# Shaping a minibinder against a Rieske iron-sulfur subunit

A valine in a surface loop, just beyond a proline, marks this site on the Rieske iron-sulfur subunit of the Actinomycetes cytochrome bc1 complex. Facing it is an 86-residue minibinder. All the structures here are computed, and every gain, loss or tie is an estimate rather than a measurement.

Target sequence: MGQITRRGVLIGGVALGGLSLSGCGGYPPPFGDRGGPEQGPRTPAPGQAGQGILDSADQIPVGGGKVYPTRQVVVTQPVQGVFKGFRAVCTHEGCLVNRVGNGTIDCPCHNSKFAITDGSVRQGPATKPLESKTVTVDTGQVRLLD

Starting binder: SSYSDYEVIKEIKEAIEEIEELIEEKASSQISESLREQFLVIKLAFKAMKIEDDKIKLRPDKTSYAVKNPSVLKAPAKQLLELLKS

Modelled complex:
Amino acid sequence: MGQITRRGVLIGGVALGGLSLSGCGGYPPPFGDRGGPEQGPRTPAPGQAGQGILDSADQIPVGGGKVYPTRQVVVTQPVQGVFKGFRAVCTHEGCLVNRVGNGTIDCPCHNSKFAITDGSVRQGPATKPLESKTVTVDTGQVRLLD
Amino acid sequence: SSYSDYEVIKEIKEAIEEIEELIEEKASSQISESLREQFLVIKLAFKAMKIEDDKIKLRPDKTSYAVKNPSVLKAPAKQLLELLKS
């Protein structure tokens, strides 16, 4: 009797925000030339946030963490065996964080620091926490899911 | 086996309760911020655990922490207990 899960629907709608920046003074070419997967070259560029294995879990120090600049993610291990992911973009002015030490994730631009446990600000000028990122640990590997 | 995972959850719960009692007995200046933060991580990860299909799993809607395997909270909880009792 298992009808389960009809549909994991988790998609929260989200879509559309952000939009309208008319950016262009010029409009795109008038017609149809969006040929091809038009954005073919623009679809999955390297370096976009992706899913997949980030690292072996044993490379992430207990009480510390590791920054993955090309994926713009930092993964911390605040207590042995428990991991957390964050977007590595400082909430002050968007610099990438570059170091984890002494219980904080540090931004080099203006010395904001964020807690390894939950991304909360421990030292400004940033005033908002780091965005969380979902990671999992399976078979000794840390994977980024979003 | 599920019996083993049930015992692990019981042990972690008992350790958390004992840590809470010890923290309540001490003045707040006697407990480091690092210990409080570690304990909070342990409590939040534990609140999200449940047994499904004879295994411990984190519930996705209760925490964003990831754990290496179901019994991972035993060691850090015991380490905090030892620190609080010393």

That valine is the target's Val79, in a loop running from Pro78 to Phe83. The binder's second helix lies against it, a long binder loop follows the target's Val82 to Lys84, and the third helix approaches from the Gly81 side. Each variant is compared with its parent, the best design up to that point.

## 1. Pro76 to Ser

Pro76, in the binder's third helix, rests on the target's Val79. With serine here, predicted binding improves, and the variant becomes the parent.

Ser76 hydrogen-bonds to the backbone of the target's Gln80, while binder Lys68 and Val72 settle against the target's Gly81 and Gln80, respectively. A small polar side chain probably suits this exposed backbone better than a proline ring does.

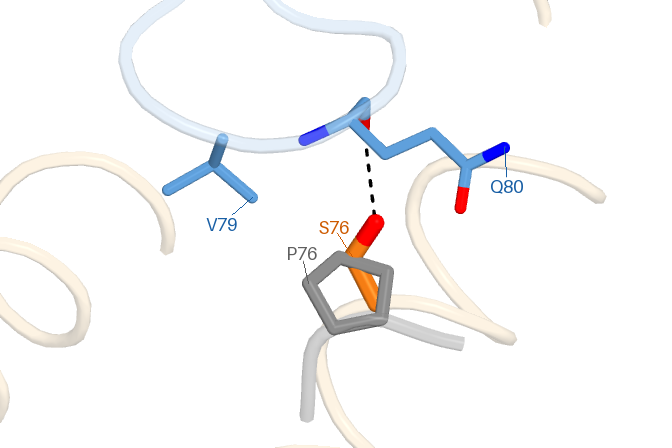
Pro76 to Ser beside Val79 and Gln80, with the old side chain gray, the new one orange and target residues blue. Each close-up shows one of several predicted models, with close polar atoms joined by dashes; some don't hold up in repeat predictions, and the text doesn't count them.

## 2. Ala45 to Ile, Ser76 to Asp

Ala45, in the second helix, sits against the target's Val82, and Ser76 bonds to its Gln80 backbone. Grafting isoleucine and aspartate onto the parent greatly loosens its predicted grip, so neither is kept.

No reliable pose emerges. Isoleucine may crowd Val82, or aspartate, unable to donate a hydrogen bond, may suit the backbone poorly.

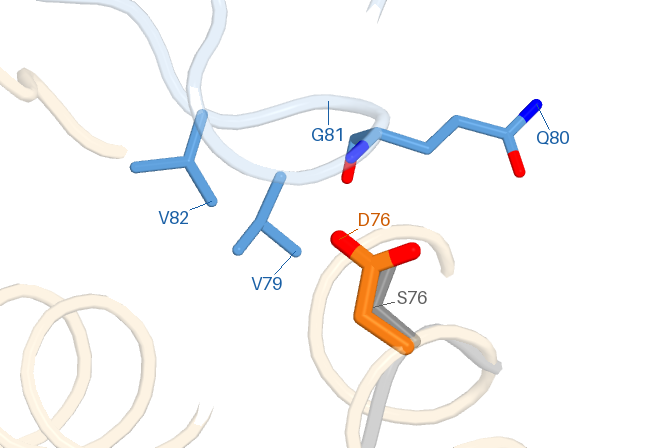
Ser76 to Asp, overlaid on the earlier pose near target residues Val79 to Val82.

## 3. Pro60 to Asn, Leu73 to Tyr

Next come binder Pro60, which leans on the target's Thr136, and Leu73, which grazes its Val82. Predicted binding worsens sharply, and the parent stays.

The variant cannot be placed with confidence. Losing proline could slacken the long loop, and tyrosine could be awkward beside Val82, but the effects cannot be separated.

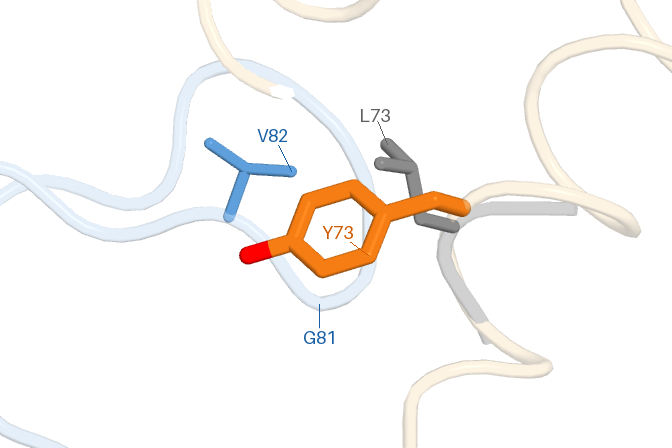
Leu73 to Tyr, superimposed on the earlier pose beside the target's Gly81 and Val82.

## 4. Gln38 to Arg, Ile42 to Asp

Both binder residues cover the target's Val79 from the second helix. With these replacements, predicted binding falls far below the parent's, and they are dropped.

Again there is no dependable pose. Charges around a valine are a likely problem, since they must shed water without gaining a polar partner.

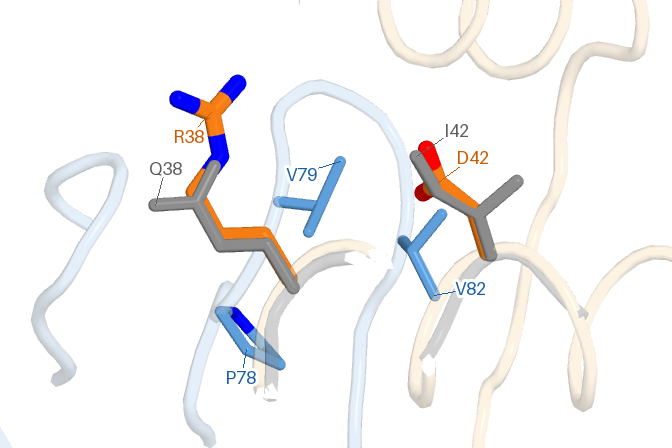
Gln38 to Arg and Ile42 to Asp, laid onto the earlier pose near the target's Pro78, Val79 and Val82.

## 5. Glu37 to Asp, Arg59 to His

Binder Glu37 forms a salt bridge with the target's Arg122, while Arg59 has no lasting target contact. Introducing this pair weakens the modelled grip, leaving the parent in place.

Asp37 keeps the bridge, His59 finds no partner, and the backbone of binder Thr63 gains a hydrogen bond to the target's Lys84. These contacts do not explain the decline.

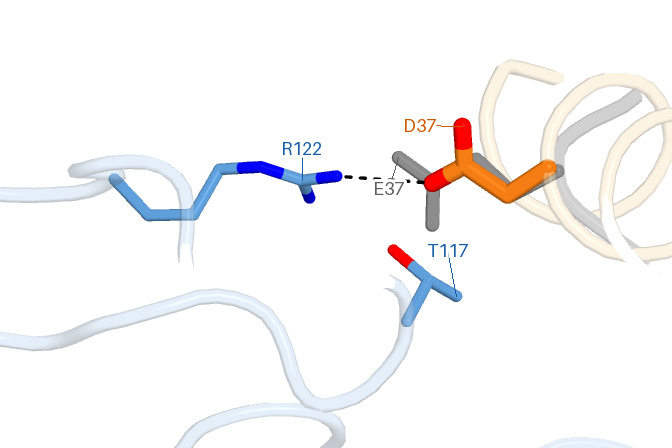
Glu37 to Asp, with the target's Thr117 and Arg122.

## 6. Ser64 to Gln, Ala66 to Val

In the binder's long loop, Ser64 brushes the target's Lys84. Ala66 pairs backbone to backbone with the target's Phe83 and lies against Val135 and Thr136. The predicted consequence is weaker binding, and neither replacement is retained.

Gln64 still only brushes Lys84. Val66 preserves the pairing and adds packing on the target's Phe83 and Val137, and binder Val72 meets Gly81. More contact need not mean a better fit, though either replacement could be responsible.

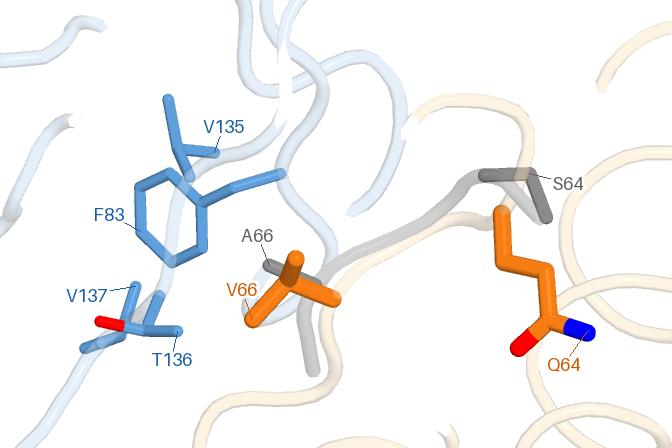
Ala66 to Val and Ser64 to Gln, with the old binder laid onto the new pose by the target's Phe83, Val135, Thr136 and Val137.

## 7. Glu37 to Tyr

Here the binder's salt-bridge partner for the target's Arg122 changes alone. Predicted binding deteriorates severely, so glutamate stays.

Tyr37 hydrogen-bonds to Arg122 but brings no opposing charge. The arginine seems to want a carboxylate, although the earlier aspartate variant shows that keeping one is no guarantee.

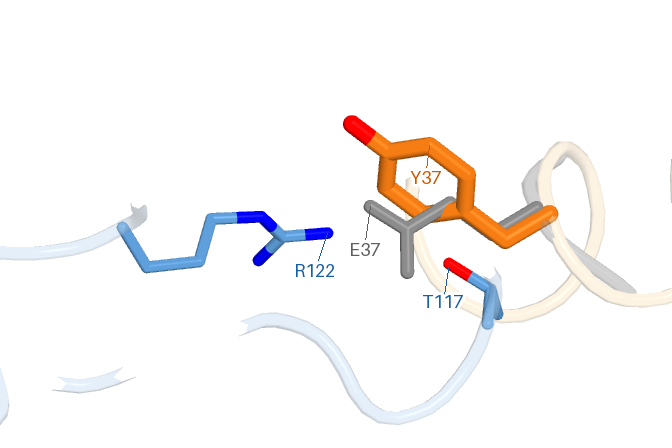
Glu37 to Tyr beside the target's Thr117 and Arg122.

## 8. Ser64 to Gly, Lys68 to Ser

Binder Ser64 lightly touches the target's Lys84. Lys68 pairs with the backbone of the target's Gly81 and packs against Gly81 and Val137. Grafting in both replacements tightens the predicted grip, making this the new parent.

The Gly64 backbone now hydrogen-bonds to Lys84. Ser68 keeps the backbone pairing and the Val137 contact, and its hydroxyl also bonds to the Gly81 backbone. The smaller residues may let the loop lie closer, though this variant cannot apportion the credit.

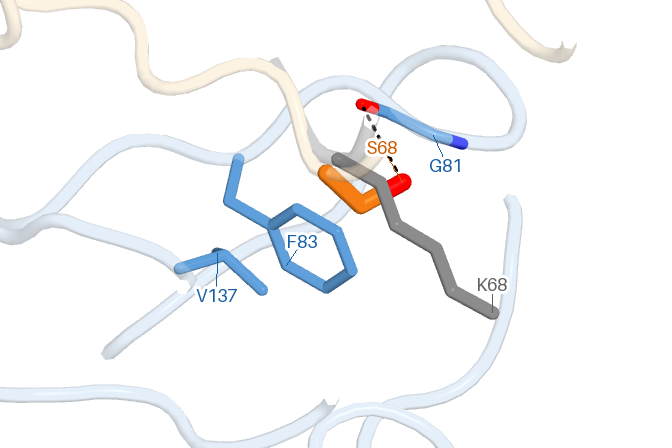
Lys68 to Ser among the target's Gly81, Phe83 and Val137.

## 9. Ala45 to Glu, Ala66 to Val

Binder Ala45 faces the target's Val82, and Ala66 lies on Val135 and Thr136 while pairing with Phe83. This combination is predicted to bind much more weakly and is set aside.

No convincing pose is found. Val66 allowed one earlier, so suspicion falls on glutamate, which would press both bulk and charge against Val82.

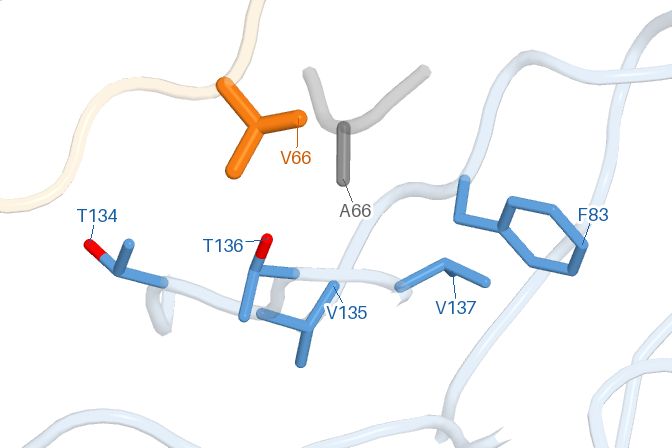
Ala66 to Val, with the target's Phe83 and Thr134 to Val137.

## 10. Gly64 to Asn

The backbone of binder Gly64 bonds to the target's Lys84. With asparagine, predicted binding declines, and glycine remains.

The bond disappears, leaving only a glancing contact, as with serine and glutamine. Glycine probably permits a backbone conformation that the others disfavor.

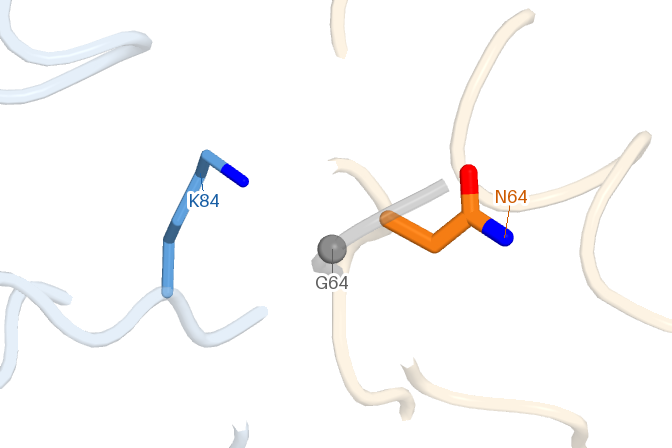
Gly64 to Asn next to the target's Lys84.

## 11. Gln38 to Ser, Ala45 to Trp

These second-helix residues rest on the target's Val79 and Val82, respectively. Replacing them drastically loosens the predicted hold, and the parent stands.

The binding pose becomes uncertain. Tryptophan is probably too large for a space that alanine fills, while serine may leave Val79 less covered.

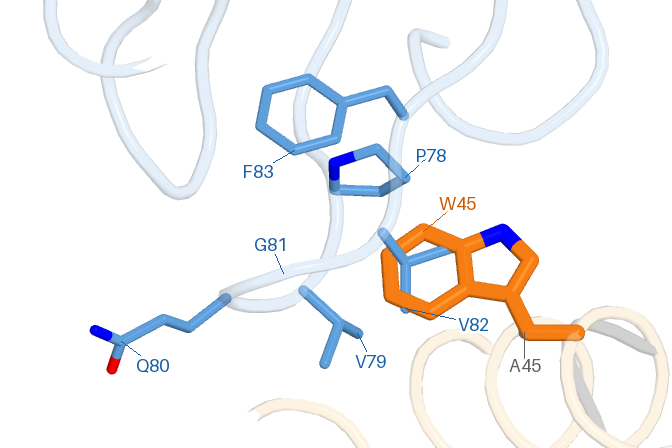
Ala45 to Trp, overlaid on the earlier pose along target residues Pro78 to Phe83.

## 12. Ser68 to Ile

Binder Ser68 bonds to the target's Gly81 through backbone and hydroxyl, and touches Val137. With isoleucine, predicted binding holds about level, so serine is kept.

Ile68 loses the hydroxyl's bond but retains the backbone pairing and packs on Gly81 and Val137. The main chain appears to matter more here than the side chain.

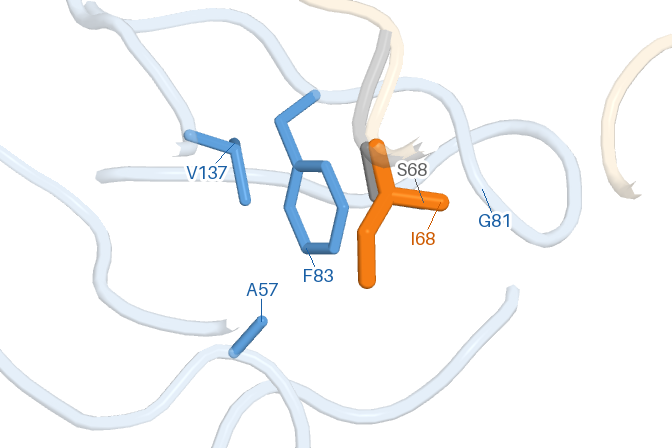
Ser68 to Ile, with the target's Ala57, Gly81, Phe83 and Val137.

## 13. Lys13 to Arg, Asp61 to Glu

Lys13, in the binder's first helix, makes no steady contact with the target, and binder Asp61 skims the target's Thr134. Predicted binding improves over the parent, and both replacements are carried forward.

Arg13 likewise has no regular partner, Glu61 still only skims Thr134, and the hydroxyl of binder Ser68 loses its bond to Gly81. Nothing in these contacts accounts for the gain.

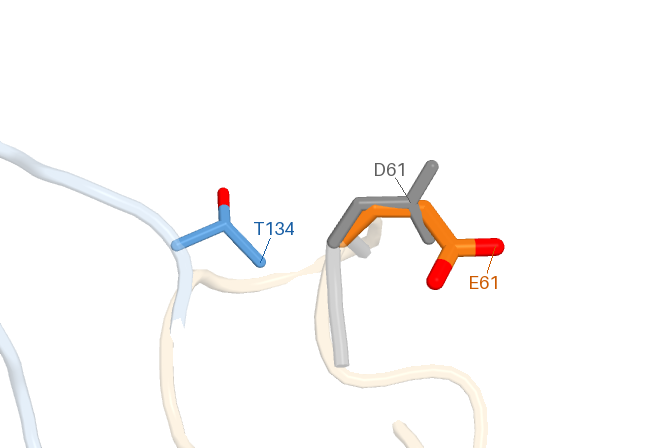
Asp61 to Glu near the target's Thr134.

## 14. Ile42 to Asn, Ala45 to Val

Binder Ile42 and Ala45 sit on the target's Val79 and Val82, respectively. Putting in asparagine and valine greatly weakens the predicted grip, and both are discarded.

Each new residue now scarcely reaches its valine. Binder Ser76 loses its Gln80 bond and Ser68 leaves Val137. Meanwhile binder Glu33 gains a salt bridge to Arg122, and binder Val67 and Val72 meet Val82 and Gly81. The binder seems to shift, with the new contacts failing to repay the lost hydrophobic fit.

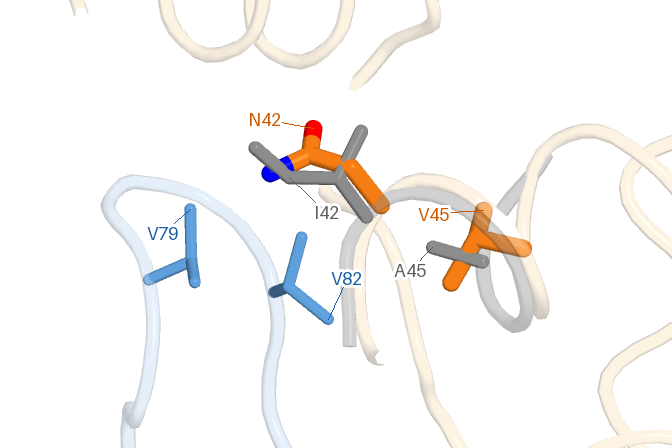
Ile42 to Asn and Ala45 to Val, with the old binder laid onto the new pose by the target's Val79 and Val82.

## 15. Leu73 to Phe, Ser76 to Leu

In the third helix, Leu73 grazes the target's Val82 and Ser76 bonds to its Gln80 backbone. The predicted result is poorer binding, so the parent is unchanged.

Phe73 packs on Val82, Leu76 packs on the target's Ile11 and Val79, and binder Ser68 regains its hydroxyl bond. However, the Gln80 bond is gone, and binder Val41 and Ile42 lose Val79. Leucine may be displacing the second helix from that valine.

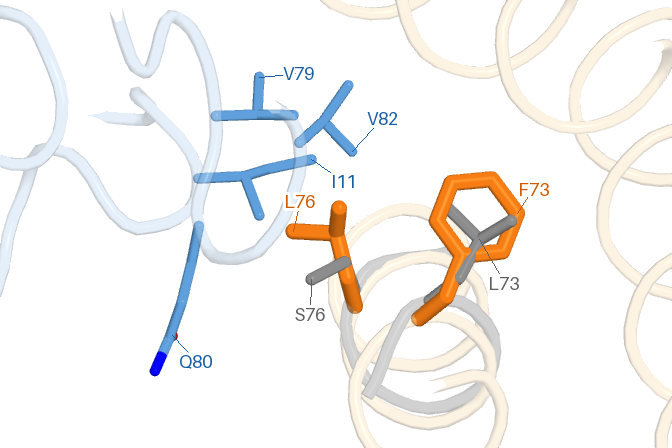
Ser76 to Leu and Leu73 to Phe, with the old binder laid onto the new pose near the target's Ile11, Val79, Gln80 and Val82.

## 16. Pro60 to Gly, Tyr65 to Phe

Binder Pro60 brushes the target's Thr134 to Thr136. Tyr65 lies on the target's Val82 and Lys84 and hydrogen-bonds to the Thr117 backbone. Predicted binding drops steeply with this pair, and neither is adopted.

Phe65 keeps the packing but lacks the hydroxyl needed for Thr117, and Gly60 has no stable contact. The missing bond, a more flexible loop, or both could be the cause.

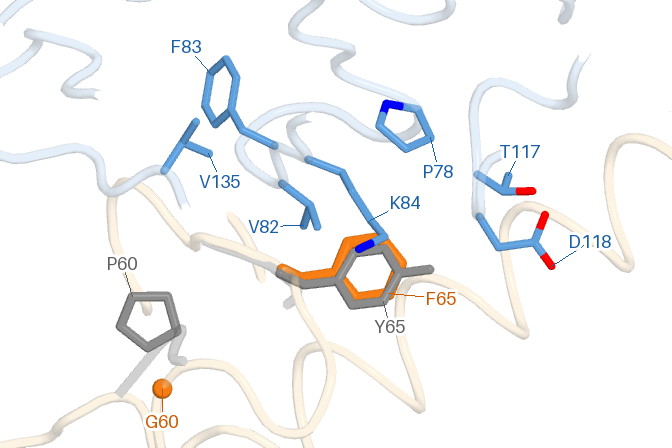
Tyr65 to Phe and Pro60 to Gly, with target residues including Val82, Lys84, Thr117 and Val135.

## 17. Val67 to Ile, Leu73 to Phe

Binder Val67 lightly touches the target's Gly81 and Val137, and Leu73 grazes Val82. Grafting on these larger residues leaves the predicted grip essentially unchanged, and the parent is retained.

Ile67 remains marginal, Phe73 packs on Val82, and the Ser68 hydroxyl again bonds to Gly81. Phenylalanine looks tolerable here, which points toward Leu76 as the likelier liability in variant 15.

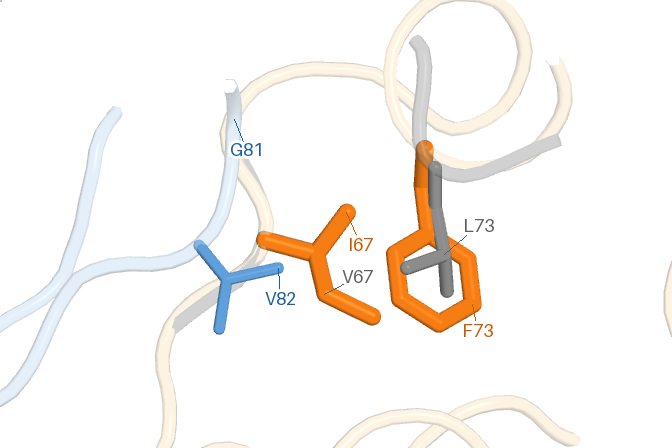
Val67 to Ile and Leu73 to Phe beside the target's Gly81 and Val82.

## The resulting design

The best design is variant 13, carrying Lys13 to Arg, Asp61 to Glu, Ser64 to Gly, Lys68 to Ser and Pro76 to Ser. It is predicted to bind far better than the starting binder, with a confidently modelled interface.

Final binder: SSYSDYEVIKEIREAIEEIEELIEEKASSQISESLREQFLVIKLAFKAMKIEDDKIKLRPEKTGYAVSNPSVLKASAKQLLELLKS

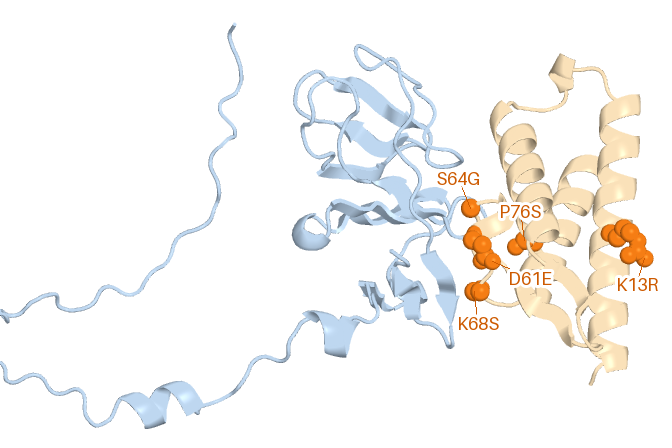
The whole final complex, with the target pale blue, the binder pale orange and side chains that differ from the start as orange spheres.

## What this target wants

The predictions favor a close, uncharged fit over the target's Val79 and Val82, supplied by binder Gln38, Val41, Ile42 and Ala45. Every variant enlarging position 45 fares far worse, as does every one making position 42 polar, though each includes another replacement. Beside this patch, the target's Arg122 is best met by glutamate at binder position 37.

Along the long loop, the models favor backbone hydrogen bonds from binder Gly64, Ala66 and Ser68 to the target's Lys84, Phe83 and Gly81. Position 64 prefers glycine, whereas 68 accepts serine or isoleucine. On evidence from paired replacements, it is safest to keep Pro60, a small residue at 66, and Tyr65 with its hydroxyl toward the target's Thr117.

In the third helix, the predictions favor a small hydrogen-bond donor at 76 for the target's Gln80 backbone, with Val72 packed alongside. They discourage charge against the target's valines, a neutral aromatic in place of Glu37, and added bulk that wins new contacts at the expense of the second helix's fit.